Biochemist: The target is a DUF4258 domain-containing protein from Halomonadaceae, or possibly one domain of it: MKRTAFCDRFQRPVQVTRHAAERMALRRISQEQLETLLEHGSIRHKDDVRLWIAMALAERQDNLVCAAVVLEDRLIVKTVMHHFPWEN

The starting design is a minibinder of 89 residues: MDELEALERKYENAPYIDPMEVIRDLLDMYDLMDREGASARALRRFYRFIRRIIERMPGGSEEFFDEVEAILRNIRRLIREAGEEEEDF

Backbone model:
Amino acid sequence: MKRTAFCDRFQRPVQVTRHAAERMALRRISQEQLETLLEHGSIRHKDDVRLWIAMALAERQDNLVCAAVVLEDRLIVKTVMHHFPWEN
Amino acid sequence: MDELEALERKYENAPYIDPMEVIRDLLDMYDLMDREGASARALRRFYRFIRRIIERMPGGSEEFFDEVEAILRNIRRLIREAGEEEEDF
């Protein structure tokens, strides 16, 4: 579902791109897992608006990493990956 | 398109390609091209650029290549939409 969820951490509604939704479906990443990742994951940022957020979830055997963009009015999830080694 | 040229210059002679940074750049460029309705010509140029990036990263992780291949599939979809319409003119 592409309807907006709200992320308290960033005080913004969440928009998931078509690409990100397709990647989540392929990797069996639930909306709840994405929301947990966004609220509690470790942030590494390249600039003020572009973030990587990563977390190991207790119910999974892998690390989740998402690429997100913080805009004035929303948080956009550009992709979600699994088994991603946390590098630079 | 100026943004694509800037992206190409960023990586043209870069001594190192950061997988996380390039994935972010590719997604941003894809979203821009999709939003602005880029021509088939511009989309093919972007596709070729991504292929060149892949060639320079033989040691990339499986997840990296899987993500980049998904972006390439999305671009092929956009090219078909744009190219078919352009041929009608």
């Amino acid at each position: 579902m592409k309807r907006t969820a709200f992320c308290d951490r960033f005080q913004r509604p969440v928009q998931v791109t078509r690409h990100a939704a397709e990647r989540m479906a392929l990797r069996r990443i639930s909306q709840e897992q994405l929301e947990t990742l966004l609220e509690h994951g470790s942030i590494r940022h390249k600039d003020d608006v572009r973030l990587w957020i990563a977390m190991a979830l207790a119910e999974r055997q892998d690390n989740l990493v998402c690429a997100a963009v913080v805009l004035e009015d929303r948080l956009i999830v550009k992709t979600v990956m699994h088994h991603f080694p946390w590098e630079n | 398109m100026d943004e694509l040229e800037a992206l190409e210059r960023k990586y043209e002679n870069a001594p190192y390609i950061d997988p996380m940074e390039v994935i972010r750049d590719l997604l941003d460029m894809y979203d821009l091209m999709d939003r602005e309705g880029a021509s088939a010509r511009a989309l093919r140029r972007f596709y070729r650029f991504i292929r060149r990036i892949i060639e320079r990263m033989p040691g990339g992780s499986e997840e990296f290549f899987d993500e980049v291949e998904a972006i390439l599939r999305n671009i092929r979809r956009l090219i078909r939409e744009a190219g078919e319409e352009e041929e009608d003119f």

Where do they meet?

Structural biologist: All structures and effects here are computed predictions, with no experiment to confirm them. Binder helix 2 lies against the target's strands and loops. Its M20 rests on target W52, F84 and W86, its L27 touches target H19, K78 and T79, and its D28 and D31 form salt bridges with target K78. Binder helix 4 faces a helical stretch of the target, where its acidic E63, D66 and E67 meet target R23 and R27.

Biochemist: What happens with Y16D in a binder loop and I23V in helix 2?

Structural biologist: Predicted affinity is about the same, so the start remains the running best. Neither tyrosine nor aspartate at binder position 16 has a lasting contact with the target. Binder I23 leans on target F84, whereas the smaller valine meets target W52 and M81, apparently an even trade of hydrophobic contacts.

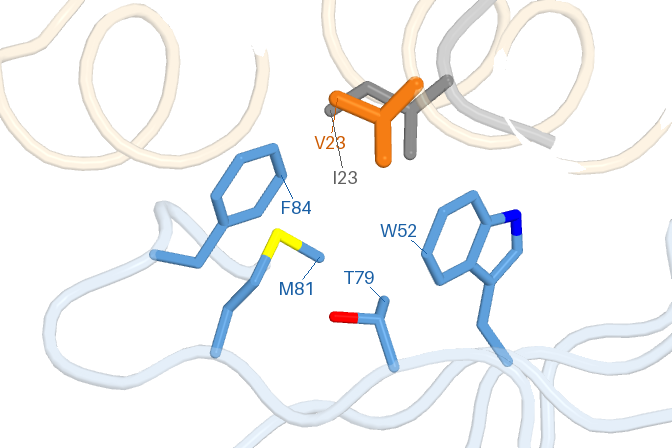
Binder mutation I23V, with the old side chain gray, the new one orange, and target W52, T79, M81 and F84 blue. Only one of the repeated predictions is pictured each time, with dashes for its possible hydrogen bonds; the text goes by what most predictions agree on, which may be fewer bonds.

Biochemist: And R24M, also in helix 2?

Structural biologist: This variant is predicted to bind more tightly and becomes the running best. Binder R24 touches target R50, W52 and A67 and hydrogen bonds to the target L51 backbone, but it puts a positive charge beside R50. Methionine fits against target K46, R50 and A68, and binder M20 gains a backbone hydrogen bond to target W52. The likely benefit is keeping a long side chain for packing while removing the repulsion.

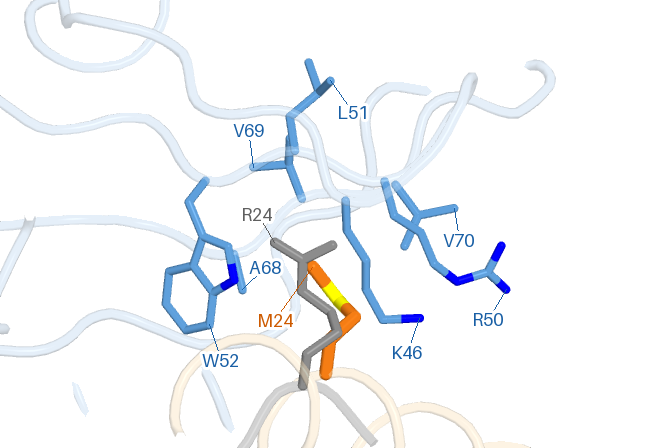
Binder mutation R24M among target K46, R50, L51, W52 and A68.

Biochemist: With M24 carried forward, what about L27Y in helix 2 and D66S in helix 4?

Structural biologist: Predicted affinity is far lower. The tyrosine hydrogen bonds to target H19 but gives up leucine's contact with target K78. Serine replaces salt bridges to target R23 and R27 with a hydrogen bond to R23, and binder I23 leaves target F84. The bulky ring, the missing charge or both could be responsible.

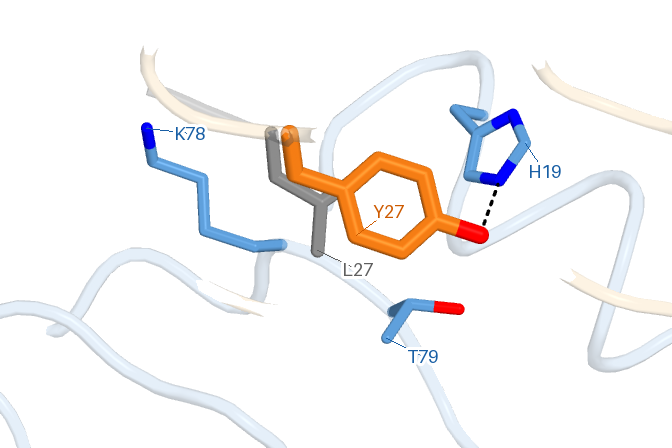
Binder mutation L27Y beside target H19, K78 and T79.

Biochemist: How does L27K fare with A70I in helix 4?

Structural biologist: The pair is predicted to destabilize the complex severely. Binder L27 normally sits against target H19, K78 and T79, and binder A70 against target R23. The variant cannot be placed reliably, so its contacts are unknown. A lysine repelled by target K78 or a crowded isoleucine is plausible, but conjectural.

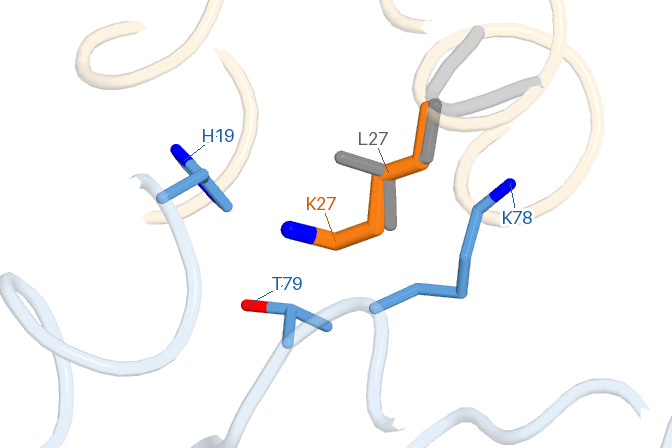
Binder mutation L27K, overlaid on the earlier design's pose, with target H19, K78 and T79.

Biochemist: What do E63D and A70P do in helix 4?

Structural biologist: They are predicted to be tolerated, without displacing the running best. Shortening binder E63 moves its contact from target M81 and H82 to H83. Proline keeps alanine's contact with target R23 and adds target H19. Binder N74 loses its hydrogen bond to H19, while binder R73 no longer sits near the like charge of R23, so gains and losses may cancel.

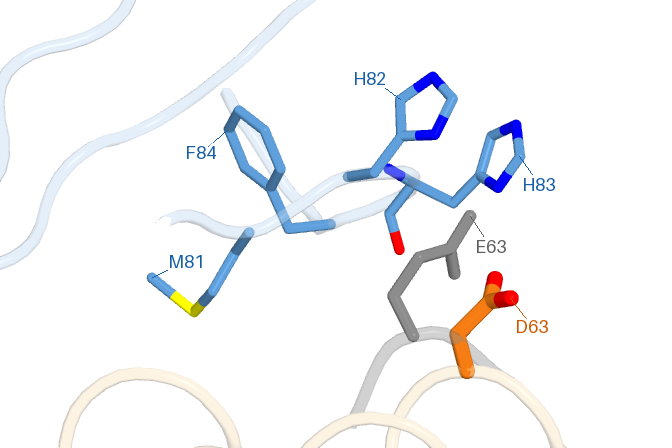
Binder mutation E63D near target M81, H82, H83 and F84.

Biochemist: What about L27V alone?

Structural biologist: Predicted binding hardly changes, and leucine stays. Valine still reaches target K78 and T79 but not H19, which binder Y30 now touches. Binder N74 gains a hydrogen bond to target E22, while binder M20 and I23 lose some contacts with the target's aromatic residues. A smaller aliphatic side chain seems sufficient here.

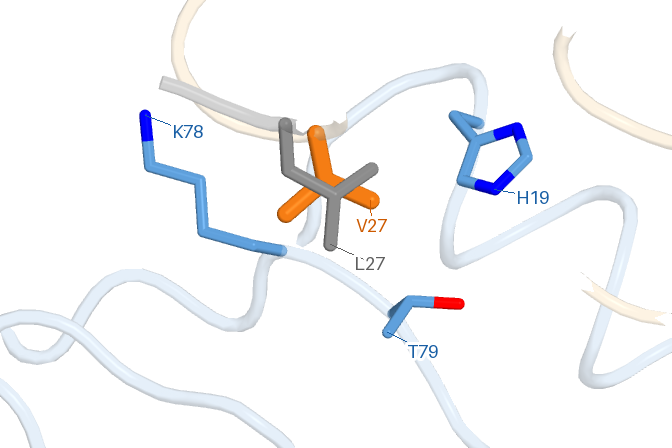
Binder mutation L27V with target H19, K78 and T79.

Biochemist: And L27V together with E21D, also in helix 2?

Structural biologist: That combination is predicted to be neutral and is not kept. Aspartate rests against target K46 as glutamate does, and valine again holds target K78 and T79 while letting go of H19.

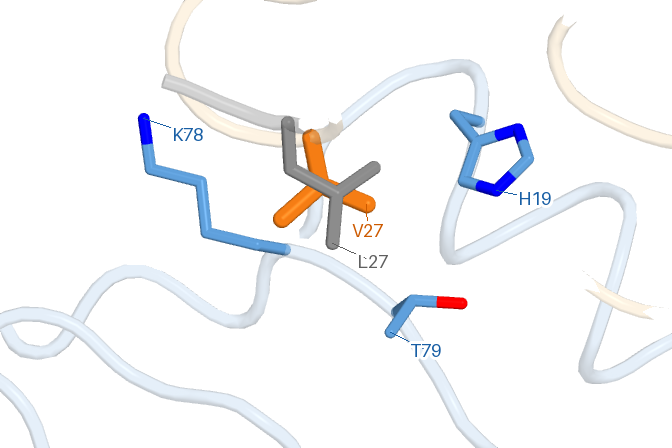
Binder mutation L27V in the paired variant, beside target H19, K78 and T79.

Biochemist: What if helix 2 takes L27E and D31E?

Structural biologist: This variant is predicted to bind much more weakly. Binder E31 preserves the salt bridge to target K78, but binder E27 only grazes leucine's former partners, and binder I23 loses target M81 and F84. Lost nonpolar packing at position 27 looks the likelier cause, though the mutations are not separated.

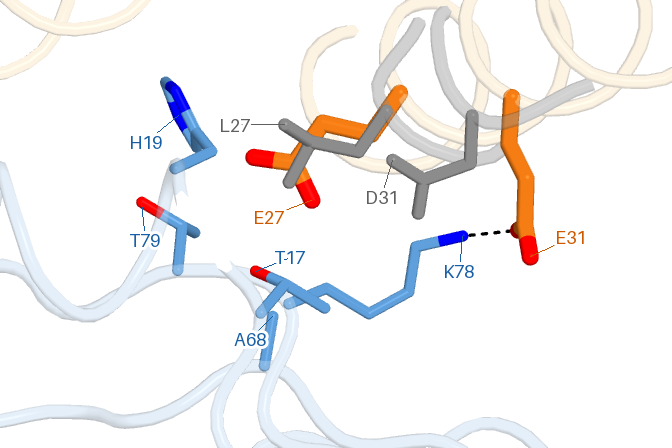
Binder mutations L27E and D31E near target T17, H19, A68, K78 and T79.

Biochemist: How does A70S do by itself?

Structural biologist: It is predicted to be tolerated, with no gain to carry forward. Serine lies against target R23 as alanine does and adds a hydrogen bond to it. Meanwhile binder I23 loses target F84, and binder R73 is no longer close to R23. A new hydrogen bond may bring little when it replaces bonds to water.

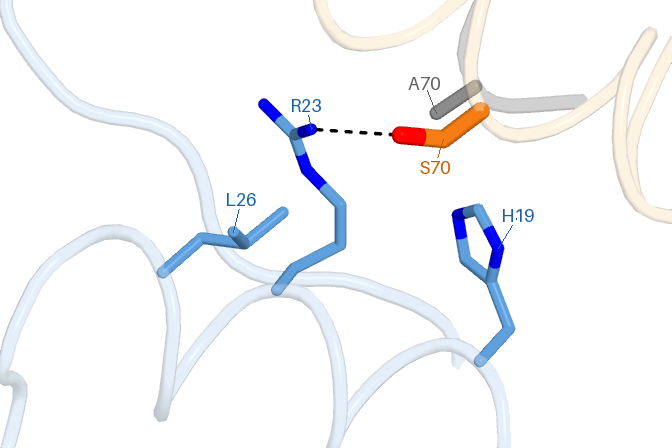
Binder mutation A70S beside target H19, R23 and L26.

Biochemist: And L27M with A70E?

Structural biologist: Together they are predicted to impair binding greatly. Methionine retains leucine's target partners, but glutamate shifts from alanine's place at target R23 to H19, bringing its charge near target E22. Binder I23 also loses target F84, although binder D28 and E67 add packing on target R50 and R23, respectively. Repulsion from E22 is a reasonable suspect, but methionine cannot be cleared.

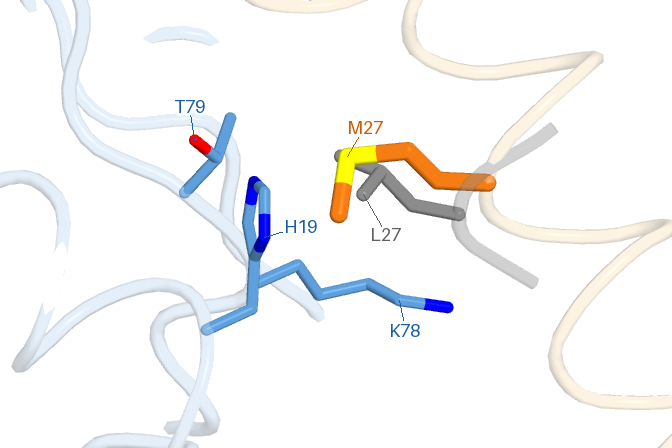
Binder mutation L27M against target H19, K78 and T79.

Biochemist: What does D66K do?

Structural biologist: Predicted affinity is lower, so aspartate stays. Binder D66 forms salt bridges with target R23 and R27, whereas lysine scarcely reaches either. Binder M20 also loses target W86. This single mutation suggests that the arginine pair favors a negative partner, which would also fit the earlier variant containing D66S.

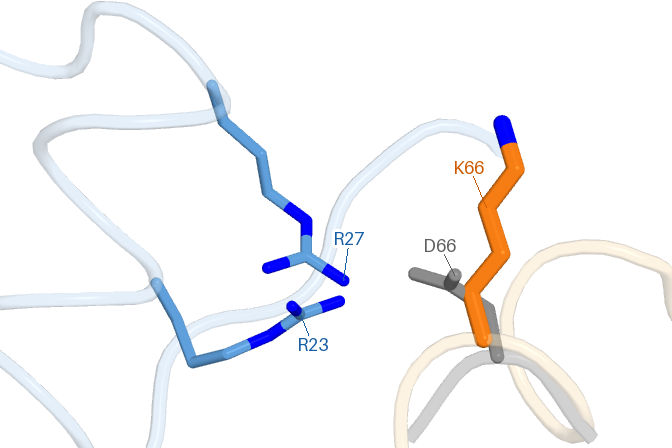
Binder mutation D66K opposite target R23 and R27.

Biochemist: What about D18R in a binder loop and A42D in helix 3?

Structural biologist: The pair is predicted to improve binding, and both join the running best. Binder D18 gives up a salt bridge to target R44, and the arginine only brushes target E87. Nearby, however, binder P19 and M20 now pack against that glutamate, and M20 makes a backbone hydrogen bond to it, while binder I23 loses target F84. Binder position 42 has no persistent target contact either way. The region around the loop may settle more favorably, but neither mutation can be credited alone.

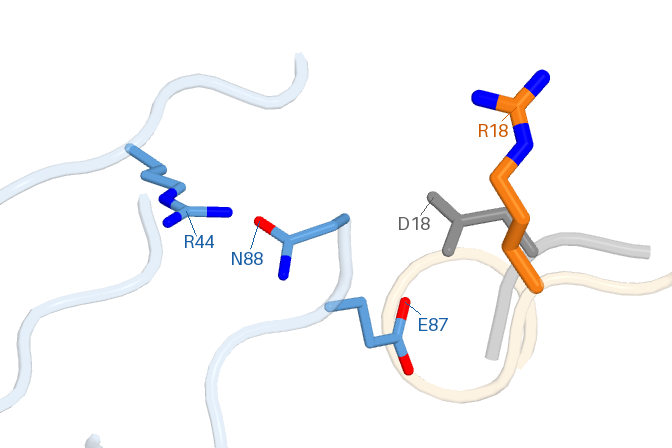
Binder mutation D18R near target R44, E87 and N88.

Biochemist: On that background, what does F64Y do in helix 4?

Structural biologist: It is predicted to stabilize the complex, giving a new running best. The phenylalanine has no consistent target contact, whereas tyrosine lies against target M81, F84 and P85 and hydrogen bonds to the P85 backbone. Its hydroxyl probably anchors the ring on this hydrophobic patch, outweighing the loss of binder E63's hydrogen bond to the target H82 backbone.

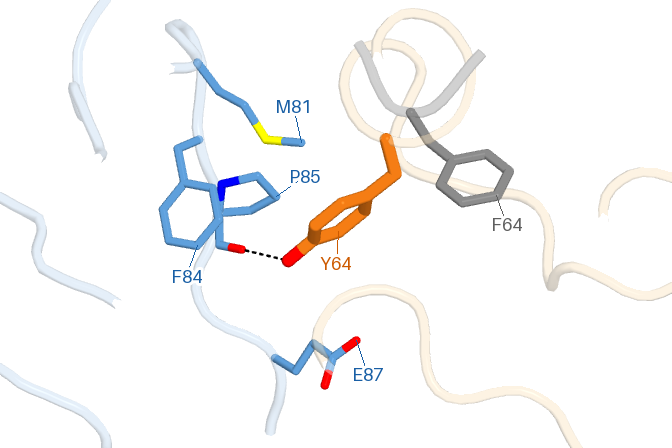
Binder mutation F64Y with target M81, F84, P85 and E87.

Biochemist: And N74S, further along helix 4?

Structural biologist: Predicted affinity holds level, so asparagine remains. Either side chain hydrogen bonds to target H19, which may explain the tolerance. Elsewhere, binder D31 gains packing against target K78, and binder M20 loses its backbone hydrogen bond to target W52.

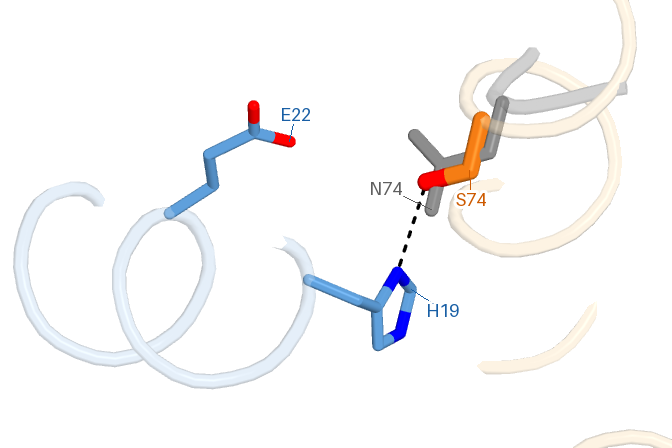
Binder mutation N74S beside target H19 and E22.

Biochemist: What about the binder's E81A in helix 4 and E87S in the loop beyond it?

Structural biologist: The variant is predicted to bind about as well, and is not carried forward. Neither position engages the target steadily before or after mutation, so these charges appear to matter little to the interface.

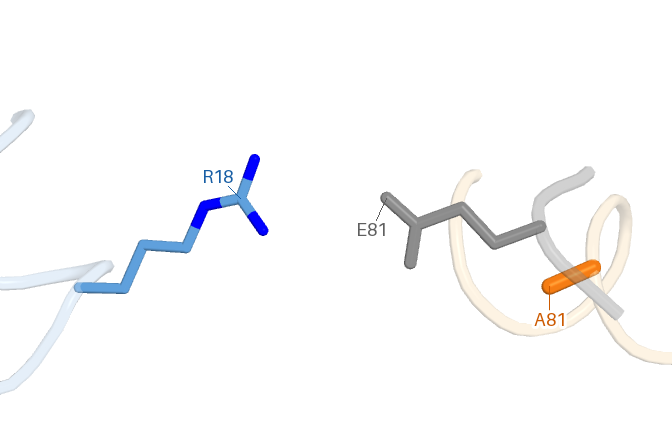
Binder mutation E81A with target R18.

Biochemist: How does A70G combine with N74S?

Structural biologist: The pair is predicted to be tolerated, leaving the running best unchanged. Glycine loses alanine's packing on target R23 and only skims that residue and H19, while serine keeps the hydrogen bond to H19. Binder I71 now touches H19 too, perhaps compensating, and binder D31 and M20 change as with N74S alone.

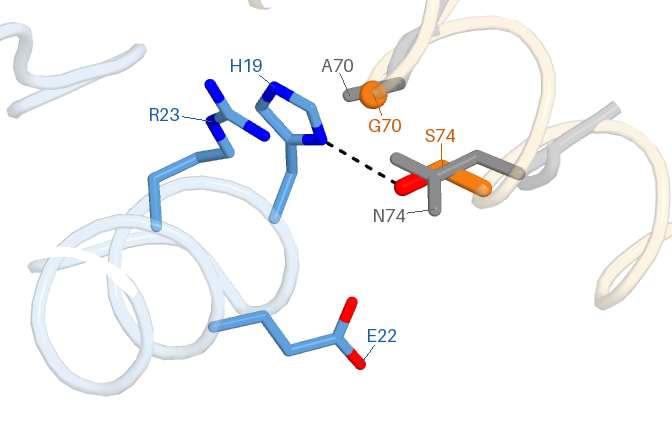
Binder mutations A70G and N74S near target H19, E22 and R23.

Biochemist: What does S61P do in the loop before helix 4?

Structural biologist: Predicted affinity is essentially unchanged, and serine stays. Both residues rest on target P85. Binder E63 regains its hydrogen bond to the target H82 backbone, but binder M20 loses its hydrogen bond to target W52, binder I23 its packing there, and binder D66 its salt bridge to target R23. The contacts do not explain why these losses cost so little.

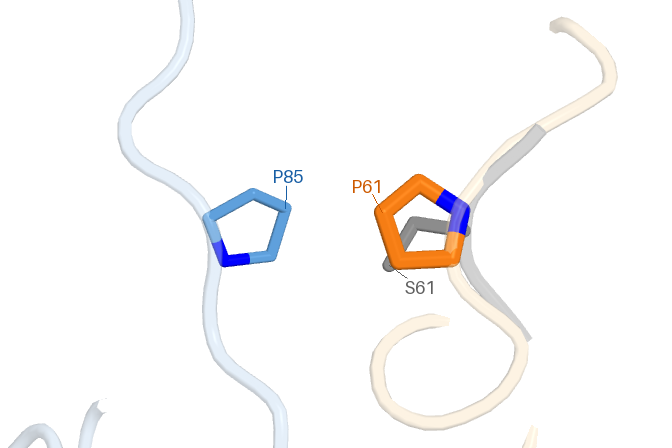
Binder mutation S61P beside target P85.

Biochemist: Which design is best overall?

Structural biologist: The one carrying D18R, R24M, A42D and F64Y, which is predicted to bind far more tightly than the start and has a confidently modelled interface: MDELEALERKYENAPYIRPMEVIMDLLDMYDLMDREGASARDLRRFYRFIRRIIERMPGGSEEYFDEVEAILRNIRRLIREAGEEEEDF

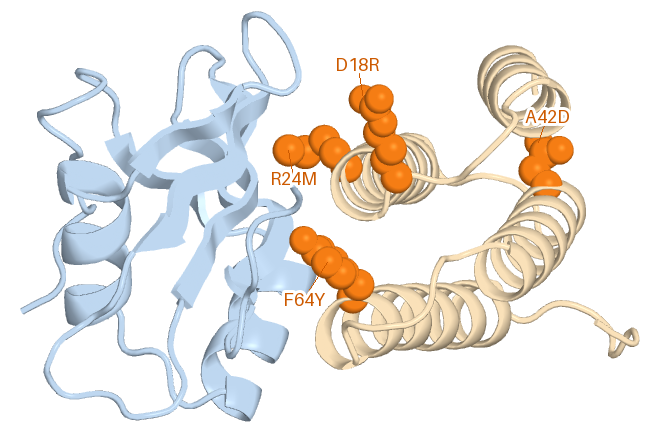
The whole final complex, with the target pale blue, the binder pale orange and side chains that differ from the start as orange spheres.

Biochemist: So what does this target want from a binder?

Structural biologist: The predictions favor hydrophobic packing bordered by acidic residues. On binder helix 2, M20 and I23 cover the patch around target W52, and position 24 does better with methionine than with arginine beside target R50. Binder position 27 suits leucine or valine. On helix 4, tyrosine at 64 supplies both packing and a hydrogen bond at target P85. Binder R18 and D42 are favored as a pair.

Around that core, binder D25, D28 and D31 meet the basic patch of target K46, R50 and K78, while binder E63, D66 and E67 meet target R23 and R27. Binder position 70 accepts small residues, and position 74 accepts asparagine or serine as a partner for target H19.

The predictions argue against positive charge at binder positions 24 and 66. They also caution against charged, aromatic or longer side chains at 27, and isoleucine or glutamate at 70, although that evidence comes entirely from paired mutations.